# Designing an antibody Fv against an ArsR-type helix-turn-helix protein

The target is a bacterial HTH arsR-type domain-containing protein: MKAKLPTEVLDQIAERFRVLAEPTRLKILNVLLGGEHTVSELVEETGLNQANVSKHLGLLRSMNFVDRRKEGLYAYYSVSDPSVGTLCDIMCGRLEAHAEEQIALLGSSD

The starting Fv, numbered sequentially along each chain, is: VH: EVQLQESGPSLVKPSQTLSLTCSVTGVPVERDEWNWIRKFPGNKFEYMGYITRYGKTSYNPSLKSRISFTRDTSKNQFYLKLNSVTTEDTATYYCAIRAGEIWGAGTTVTVSS VL: DVVMTQSPVSLPVSLGDQASISCRSSQSLLDAFGDNYLHWFLQKPGQSPKLLIYKASNRASGVPDRFSGSGSGTDFTFKISRVEAEDLGVYFCFQEFDPPYTFGGGTKLEIK

A model of the two together, with the target as the first chain:
């Protein structure tokens, strides 16, 4: 990361993190990391209602985290930003490492 | 080009289970979303539900205790079962792709003793 | 359930006339991307329904340009610029926004 970023770039970075900092949107992204889905498919995989799924897809699309392709009546959504998968791997790895440290501490202290 | 054809009984007795088959050509059944829709006498349509590419099903709540969809990828077919039918289930039944982008020819089912 | 109110129920026309059909929904059909999940079908006598217009204003493949759709939110209009004999039948609007998906009551286009 470069030493100094313009305030406008920092604001954009913050907004991207804000959009990702929502469990509902993370649930949608987690499904999409397994392949492209329509809104009805996301409804069935996530248990969210259709209006809610559509709203969150709009927010994710506005930050270029998902792509939308149309085929006839249906729109198909996919993860478009490779950083989404990378961020998930990083965060899951840190959660696993922290859990392993807690298990080791509990086992040594009894 | 996608083609759909419904098949099944034209007459079913009350309290029995209605079973219909939709035969699909032009696309593998596992690659799309499939629907059942029925038309009652008097030009009244009812959307019955869908089955997704991933095998998940969604049904009209008015039918959810009586209805199930399945599919068979080896025969390229998908199916409707409607339990405990009454005369109110008399309708023309259509299968469709992607909420009616293309419809089958329709099959008329009469529920009568 | 979203109630779809279609008018008129019957629309008598002469060949070559303009035809206009209204469809109203009890709630907005507009999604976060600006798409209205409202579709128009035609069922001719003895045939299965055929898609004419999807997402309020898009013509389906092979549909002549004399057919058009407009509207947004809760109010939608379907128009035929010049009616031909092959256009006769029953027209239905259909919402695919909020399950269970629902149809309008239909408009019969017939010769007066």
């Amino acid at each position: 990361m470069k030493a100094k970023l313009p305030t406008e770039v920092l604001d954009q970075i913050a907004e991207r993190f804000r959009v990702l900092a929502e469990p509902t949107r993370l649930k949608i992204l987690n499904v999409l990391l397994g392949g492209e889905h329509t809104v009805s498919e996301l409804v069935e995989e996530t248990g969210l209602n259709q209006a809610n799924v559509s709203k969150h897809l709009g927010l994710l699309r506005s930050m270029n985290f998902v792509d939308r392709r149309k085929e006839g009546l249906y729109a198909y959504y996919s993860v478009s930003d490779p950083s989404v998968g990378t961020l998930c791997d990083i965060m899951c790895g840190r959660l696993e490492a922290h859990a392993e440290e807690q298990i080791a501490l509990l086992g040594s202290s009894d | 080009e996608v083609q759909l054809q419904e098949s099944g009984p034209s007459l079913v007795k009350p309290s029995q289970t209605l079973s219909l088959t939709c035969s699909v050509t032009g696309v593998p059944v596992e690659r799309d979303e499939w629907n059942w829709i029925r038309k009652f006498p008097g030009n009244k349509f009812e959307y019955m539900g869908y089955i997704t590419r991933y095998g998940k099903t969604s049904y009209n709540p008015s039918l959810k205790s009586r209805i199930s969809f399945t599919r068979d990828t080896s025969k390229n077919q998908f199916y409707l079962k409607l339990n405990s039918v009454t005369t109110e289930d008399t309708a023309t039944y259509y299968c469709a792709i992607r909420a009616g982008e293309i419809w089958g020819a329709g099959t008329t089912v009469t529920v009568s003793s | 359930d979203v109630v779809m109110t279609q008018s008129p129920v019957s629309l008598p026309v002469s060949l070559g006339d303009q035809a206009s059909i209204s469809c109203r929904s009890s709630q907005s059909l507009l999604d976060a991307f600006g798409d209205n999940y409202l579709h128009w079908f035609l069922q001719k006598p003895g045939q299965s329904p055929k898609l004419l217009i999807y997402k309020a204003s898009n013509r389906a493949s092979g549909v002549p340009d004399r057919f058009s759709g407009s509207g947004s939110g809760t109010d939608f209009t379907f128009k035929i610029s010049r009616v031909e004999a092959e256009d006769l039948g029953v027209y239905f609007c259909f919402q695919e926004f909020d399950p269970p998906y629902t149809f309008g009551g239909g408009t019969k286009l017939e010769i007066k």

Every structure here is a model, and every verdict on binding comes from computation rather than measurement.

## Around the target's Q50 and E41

We begin with VH D32S, VL E96D and VL F97Y. VH D32 only grazes target Y76. VL E96 and F97 hydrogen-bond to target Q50 through their backbones, and E96 also bonds to and rests against target Y74. The mutant is predicted to be neutral, so the starting Fv remains our reference. The shorter D96 loses Y74, S32 makes no lasting contact, and Y97 picks up target A51. Both backbone bonds survive, which may explain the tolerance.

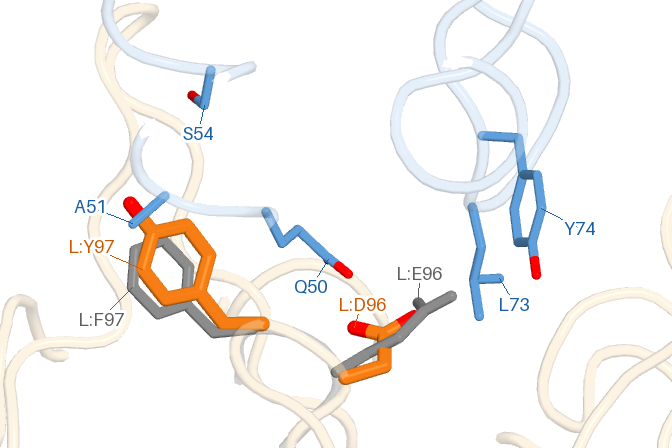
VL E96D and F97Y near target Q50, A51 and Y74, with old side chains gray, new ones orange and target residues blue. These views use one predicted model apiece and draw its polar contacts as dashes; only those that persist from model to model count as bonds in the text.

Next comes VH T52S, at a threonine that lies against target E41. The predicted effect is strongly negative, and the model cannot place the antibody reliably. Serine lacks only a methyl group, so close packing here probably matters.

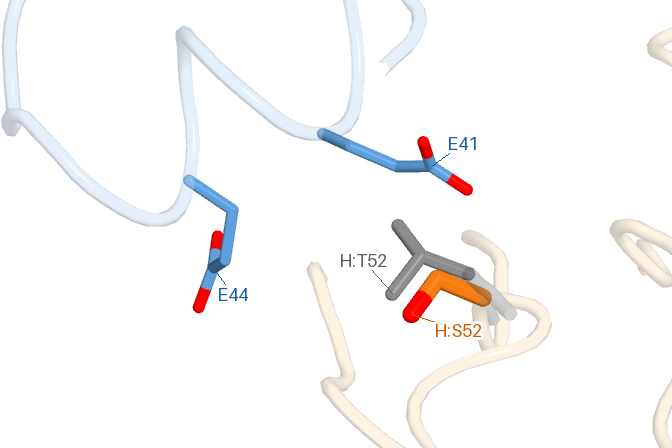
VH T52S beside target E41 and E44.

Now we combine VH S58G, VL F33S and VL Y54R. VH S58 brushes target E44, VL F33 nestles among target L57, G58, R61, R68 and Y77, and VL Y54 covers target G72 and L73. This is predicted to be highly deleterious, with no dependable binding mode. Losing two aromatic contacts could be responsible, but we cannot separate the substitutions.

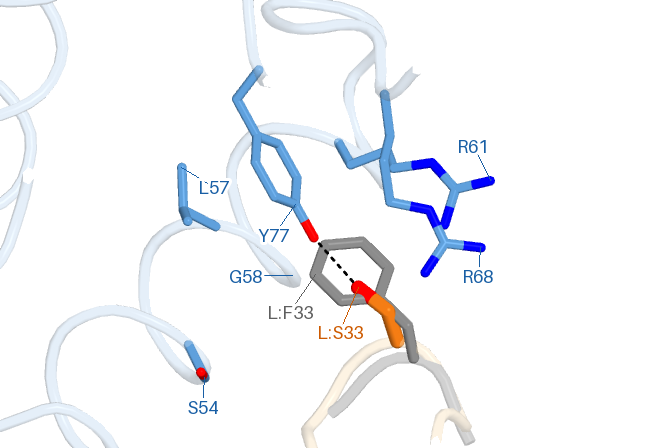
VL F33S among target L57, G58, R61, R68 and Y77.

VH Y54F removes the hydroxyl from a tyrosine that bonds to the backbone of target E36 and leans on target H37 and E41. The prediction is neutral. The hydrogen bond goes, as does the salt bridge from VH R53 to E36, but the ring keeps both partners. Apparently the hydroxyl is dispensable.

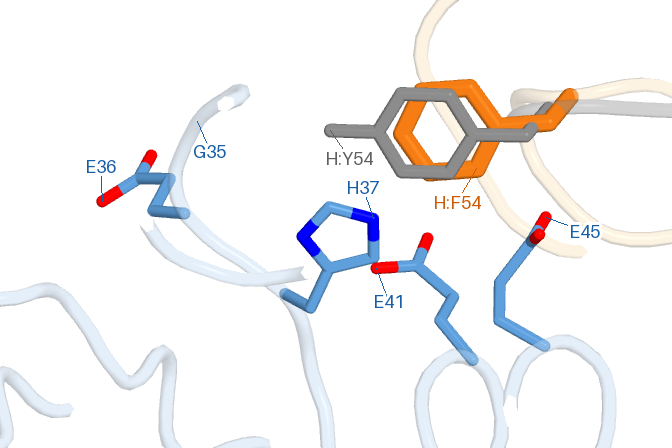
VH Y54F beside target E36, H37 and E41.

## The patch at target R61 and R68

VL F33E puts an acid in place of the ring that sits among target L57, G58, R61, R68 and Y77. It is predicted to be beneficial and becomes the reference. E33 forms salt bridges with both arginines and a hydrogen bond to the G58 backbone, while VL K55 no longer sits close to the like-charged R68. This basic patch seems better served by an opposite charge than by a hydrophobic ring.

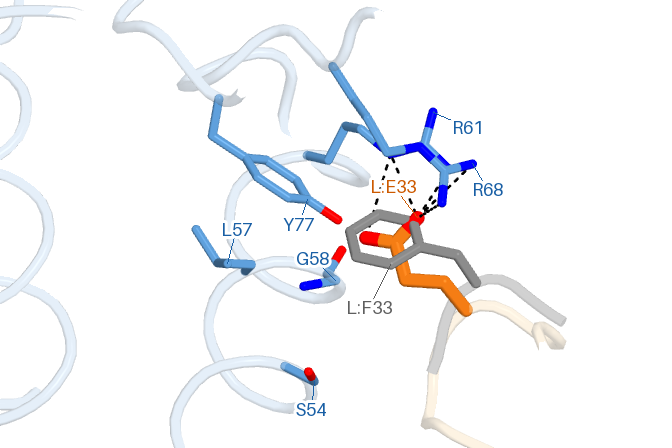
VL F33E facing target G58, R61 and R68.

## CDR-H2 and CDR-L3

Consider VH R53H, VH Y54K and VL F97L. VH R53 forms salt bridges with target E36 and E41, VH Y54 rests on target H37 and E41, and the VL F97 backbone bonds to target Q50. The predicted effect is sharply negative, and no trustworthy complex emerges. Histidine is shorter than arginine and mostly uncharged, so lost salt bridges are one possible cause, and the missing ring at VH 54 is another.

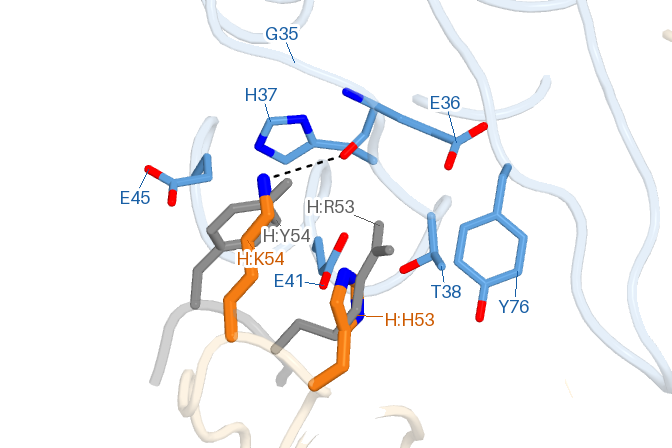
VH R53H and Y54K near target E36, H37, E41 and Y76.

The next mutant carries VH Y54N, S58A and R98I. These residues respectively meet target H37 and E41, skim target E44, and lie against target Y74. It too is predicted to be very deleterious, with an uncertain placement. Again the VH 54 ring is gone, although the loss of R98 could matter as much.

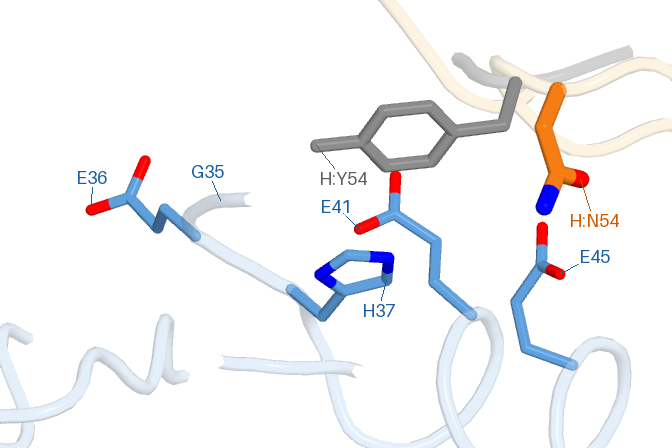
VH Y54N, overlaid on the earlier pose, near target E36, H37 and E41.

VH Y54F returns, now with VL D98P. The tyrosine still touches target E36, H37 and E41, whereas the aspartate has no persistent partner. The predicted effect is positive, and both substitutions enter the reference. F54 keeps H37 and E41, and P98 just reaches target Q50. VL F97 now packs against Q50, and VL E33 gains a hydrogen bond to target Y77. Since Y54F was neutral in an earlier background, the proline may be helping, perhaps by stiffening CDR-L3, but it is never tested alone.

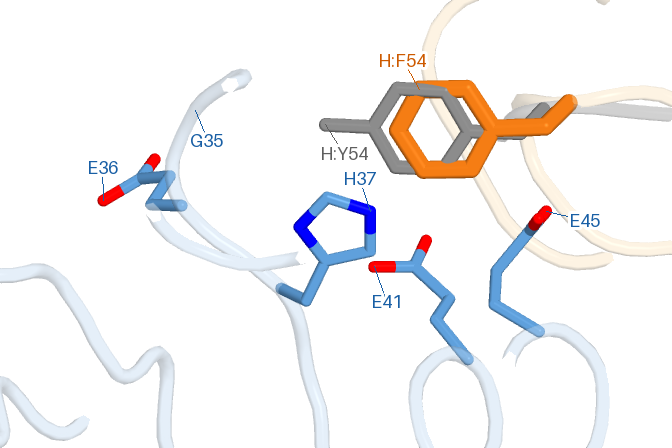
VH Y54F with target E36, H37 and E41.

We then try VH F54V, VL Y37L and VL Y101F. VH F54 lies on target H37 and E41, both VL tyrosines lightly touch target Q50, and Y37 also grazes target V39. The prediction is strongly deleterious, leaving no credible docked structure. Every mutant without an aromatic at VH 54 has fared this way, though always with other substitutions present.

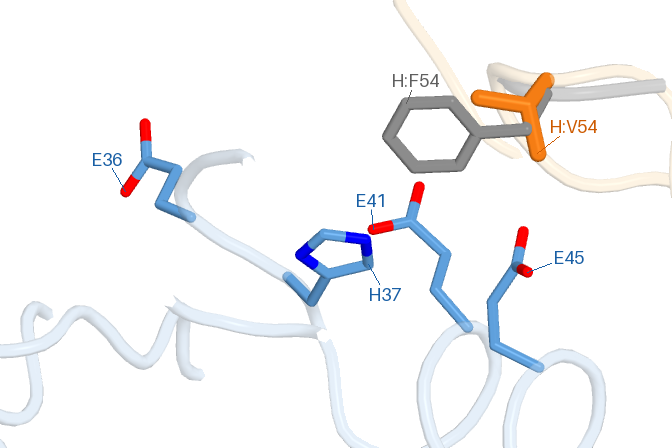
VH F54V near target H37 and E41.

VL P99A replaces a proline that rests against target Q50. Predicted binding is essentially unchanged, and the proline stays. Alanine hardly reaches Q50, suggesting that this contact contributes little.

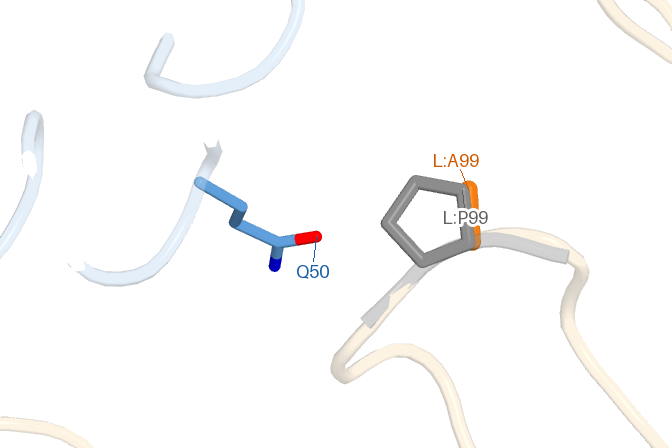
VL P99A beside target Q50.

## The target's hairpin and the helix at S40

Take VH S58Y, VL K55R and VL E96S together. VH S58 skims target E44, VL K55 bonds to the backbone of target L73, and VL E96 bonds to target Q50 and Y74. The trio is predicted to be beneficial and is carried forward. R55 bonds to the backbone of target G72 and lies along target K70, despite their like charges. S96 retains only the backbone bond to Q50, and Y58 still makes little contact. Elsewhere, the VH A99 backbone bonds to Y74, and VL D31 pairs with target R68. A better fit around the hairpin is plausible, but no single substitution can take the credit.

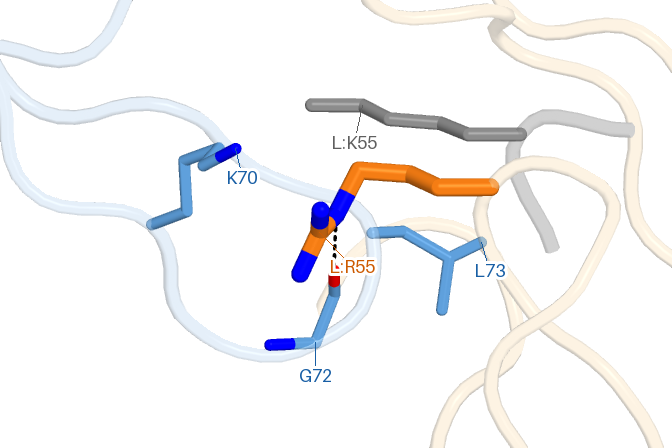
VL K55R beside target K70, G72 and L73.

VH T52R revisits the threonine against target E41. Here the predicted effect is large and negative. The arginine does form salt bridges with target E41 and E45, but VH E33 loses its bond to target S40 and ends up near the like-charged E41. VH Y50 also stops packing against target S40 and E44. With serine also disfavored, this site seems to need threonine's size and shape more than extra charge.

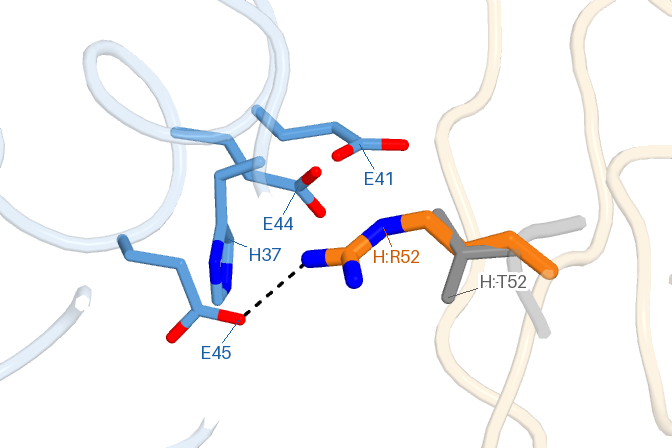
VH T52R near target E41 and E45, with the old binder overlaid on the new pose.

VH E33V changes a glutamate that hydrogen-bonds to target S40 and Y74 and packs against the latter. This is predicted to be deleterious. Valine makes only glancing contact with target E41 and Y74, and the bond from VH A99 to Y74 disappears. Those two target hydroxyls probably need an acceptor with enough reach.

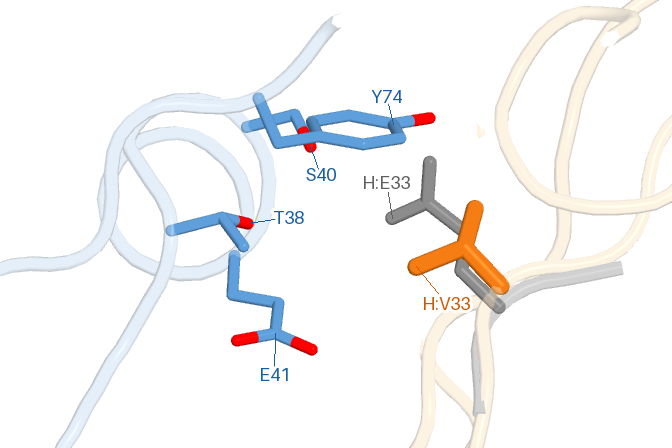
VH E33V near target S40, E41 and Y74.

With VH F54Y and R98K, we alter the ring on target H37 and E41 and the arginine on target Y74. The pair is predicted to be neutral and is not kept. Y54 regains its bond to the target E36 backbone, and K98 holds Y74 while adding a salt bridge to target E71. VL E33 loses its bond to target G58. New polar contacts need not bring a net gain, perhaps because water competes for them.

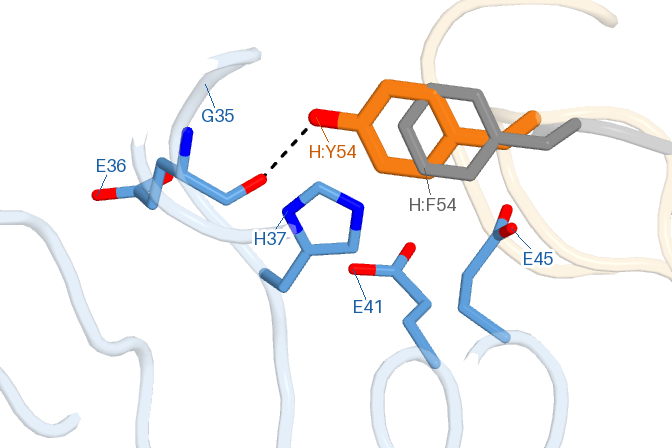
VH F54Y beside target E36, H37 and E41.

Now take VH A99L, VL D35E and VL F97L. VH A99 touches and bonds to target Y74, VL D35 pairs with target R68 and K70, and VL F97 lies against target Q50 and S54. The predicted effect is positive, giving a new reference. L99 keeps the backbone bond and covers target L73 as well as Y74. E35 retains only K70, and L97 only Q50. Extra hydrophobic burial at the hairpin tip is a reasonable explanation, although the three substitutions are not tested separately.

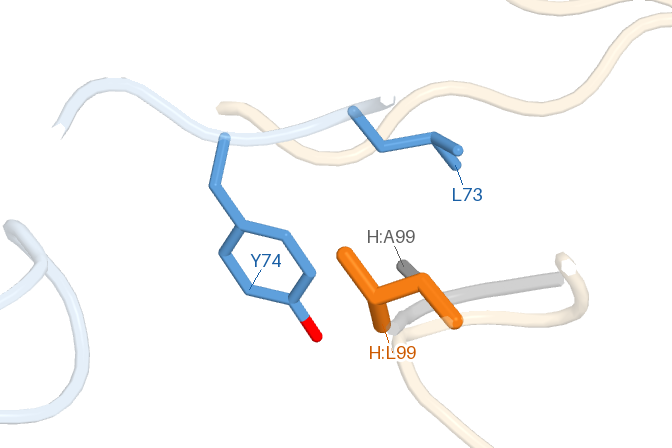
VH A99L against target L73 and Y74.

## What the target asks of a binder

That last mutant is the best overall, with a confidently modelled interface and far better predicted binding than the start. It carries VH Y54F, S58Y and A99L, and VL F33E, D35E, K55R, E96S, F97L and D98P.

Its sequence is: VH: EVQLQESGPSLVKPSQTLSLTCSVTGVPVERDEWNWIRKFPGNKFEYMGYITRFGKTYYNPSLKSRISFTRDTSKNQFYLKLNSVTTEDTATYYCAIRLGEIWGAGTTVTVSS VL: DVVMTQSPVSLPVSLGDQASISCRSSQSLLDAEGENYLHWFLQKPGQSPKLLIYRASNRASGVPDRFSGSGSGTDFTFKISRVEAEDLGVYFCFQSLPPPYTFGGGTKLEIK

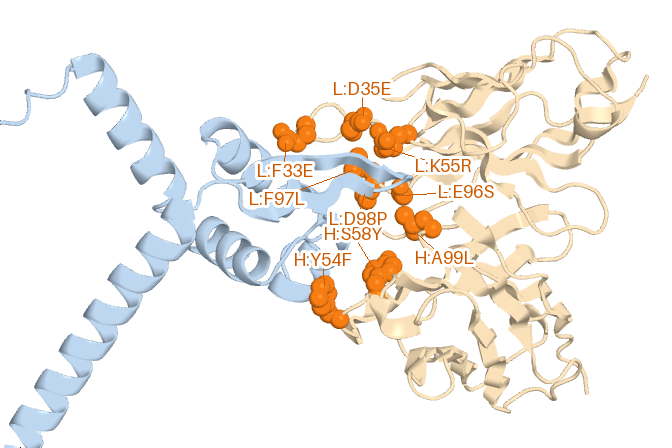
The final complex, with the target pale blue, the binder pale orange and side chains that differ from the start as orange spheres.

The predictions favor acids facing the target's basic patch, above all at VL 33 near R61 and R68, with VL E35 meeting K70. At the hairpin tip, they favor designs that enclose target L73 and Y74, here with VH R98, VH L99, VL H39 and VL Y54. VH 33 needs a long hydrogen-bond acceptor such as glutamate for target S40 and Y74.

Along the target's acidic stretch from E36 to E45, the favored designs keep VH Y50, the basic VH R53 and K56, threonine at VH 52, and phenylalanine or tyrosine at VH 54. CDR-L3, near target Q50, is more forgiving.

The predictions argue against shrinking or enlarging VH T52, placing a short hydrophobic residue at VH 33 and, less certainly, removing the ring at VH 54. Above all, they discourage adding a salt bridge at the cost of the surrounding fit.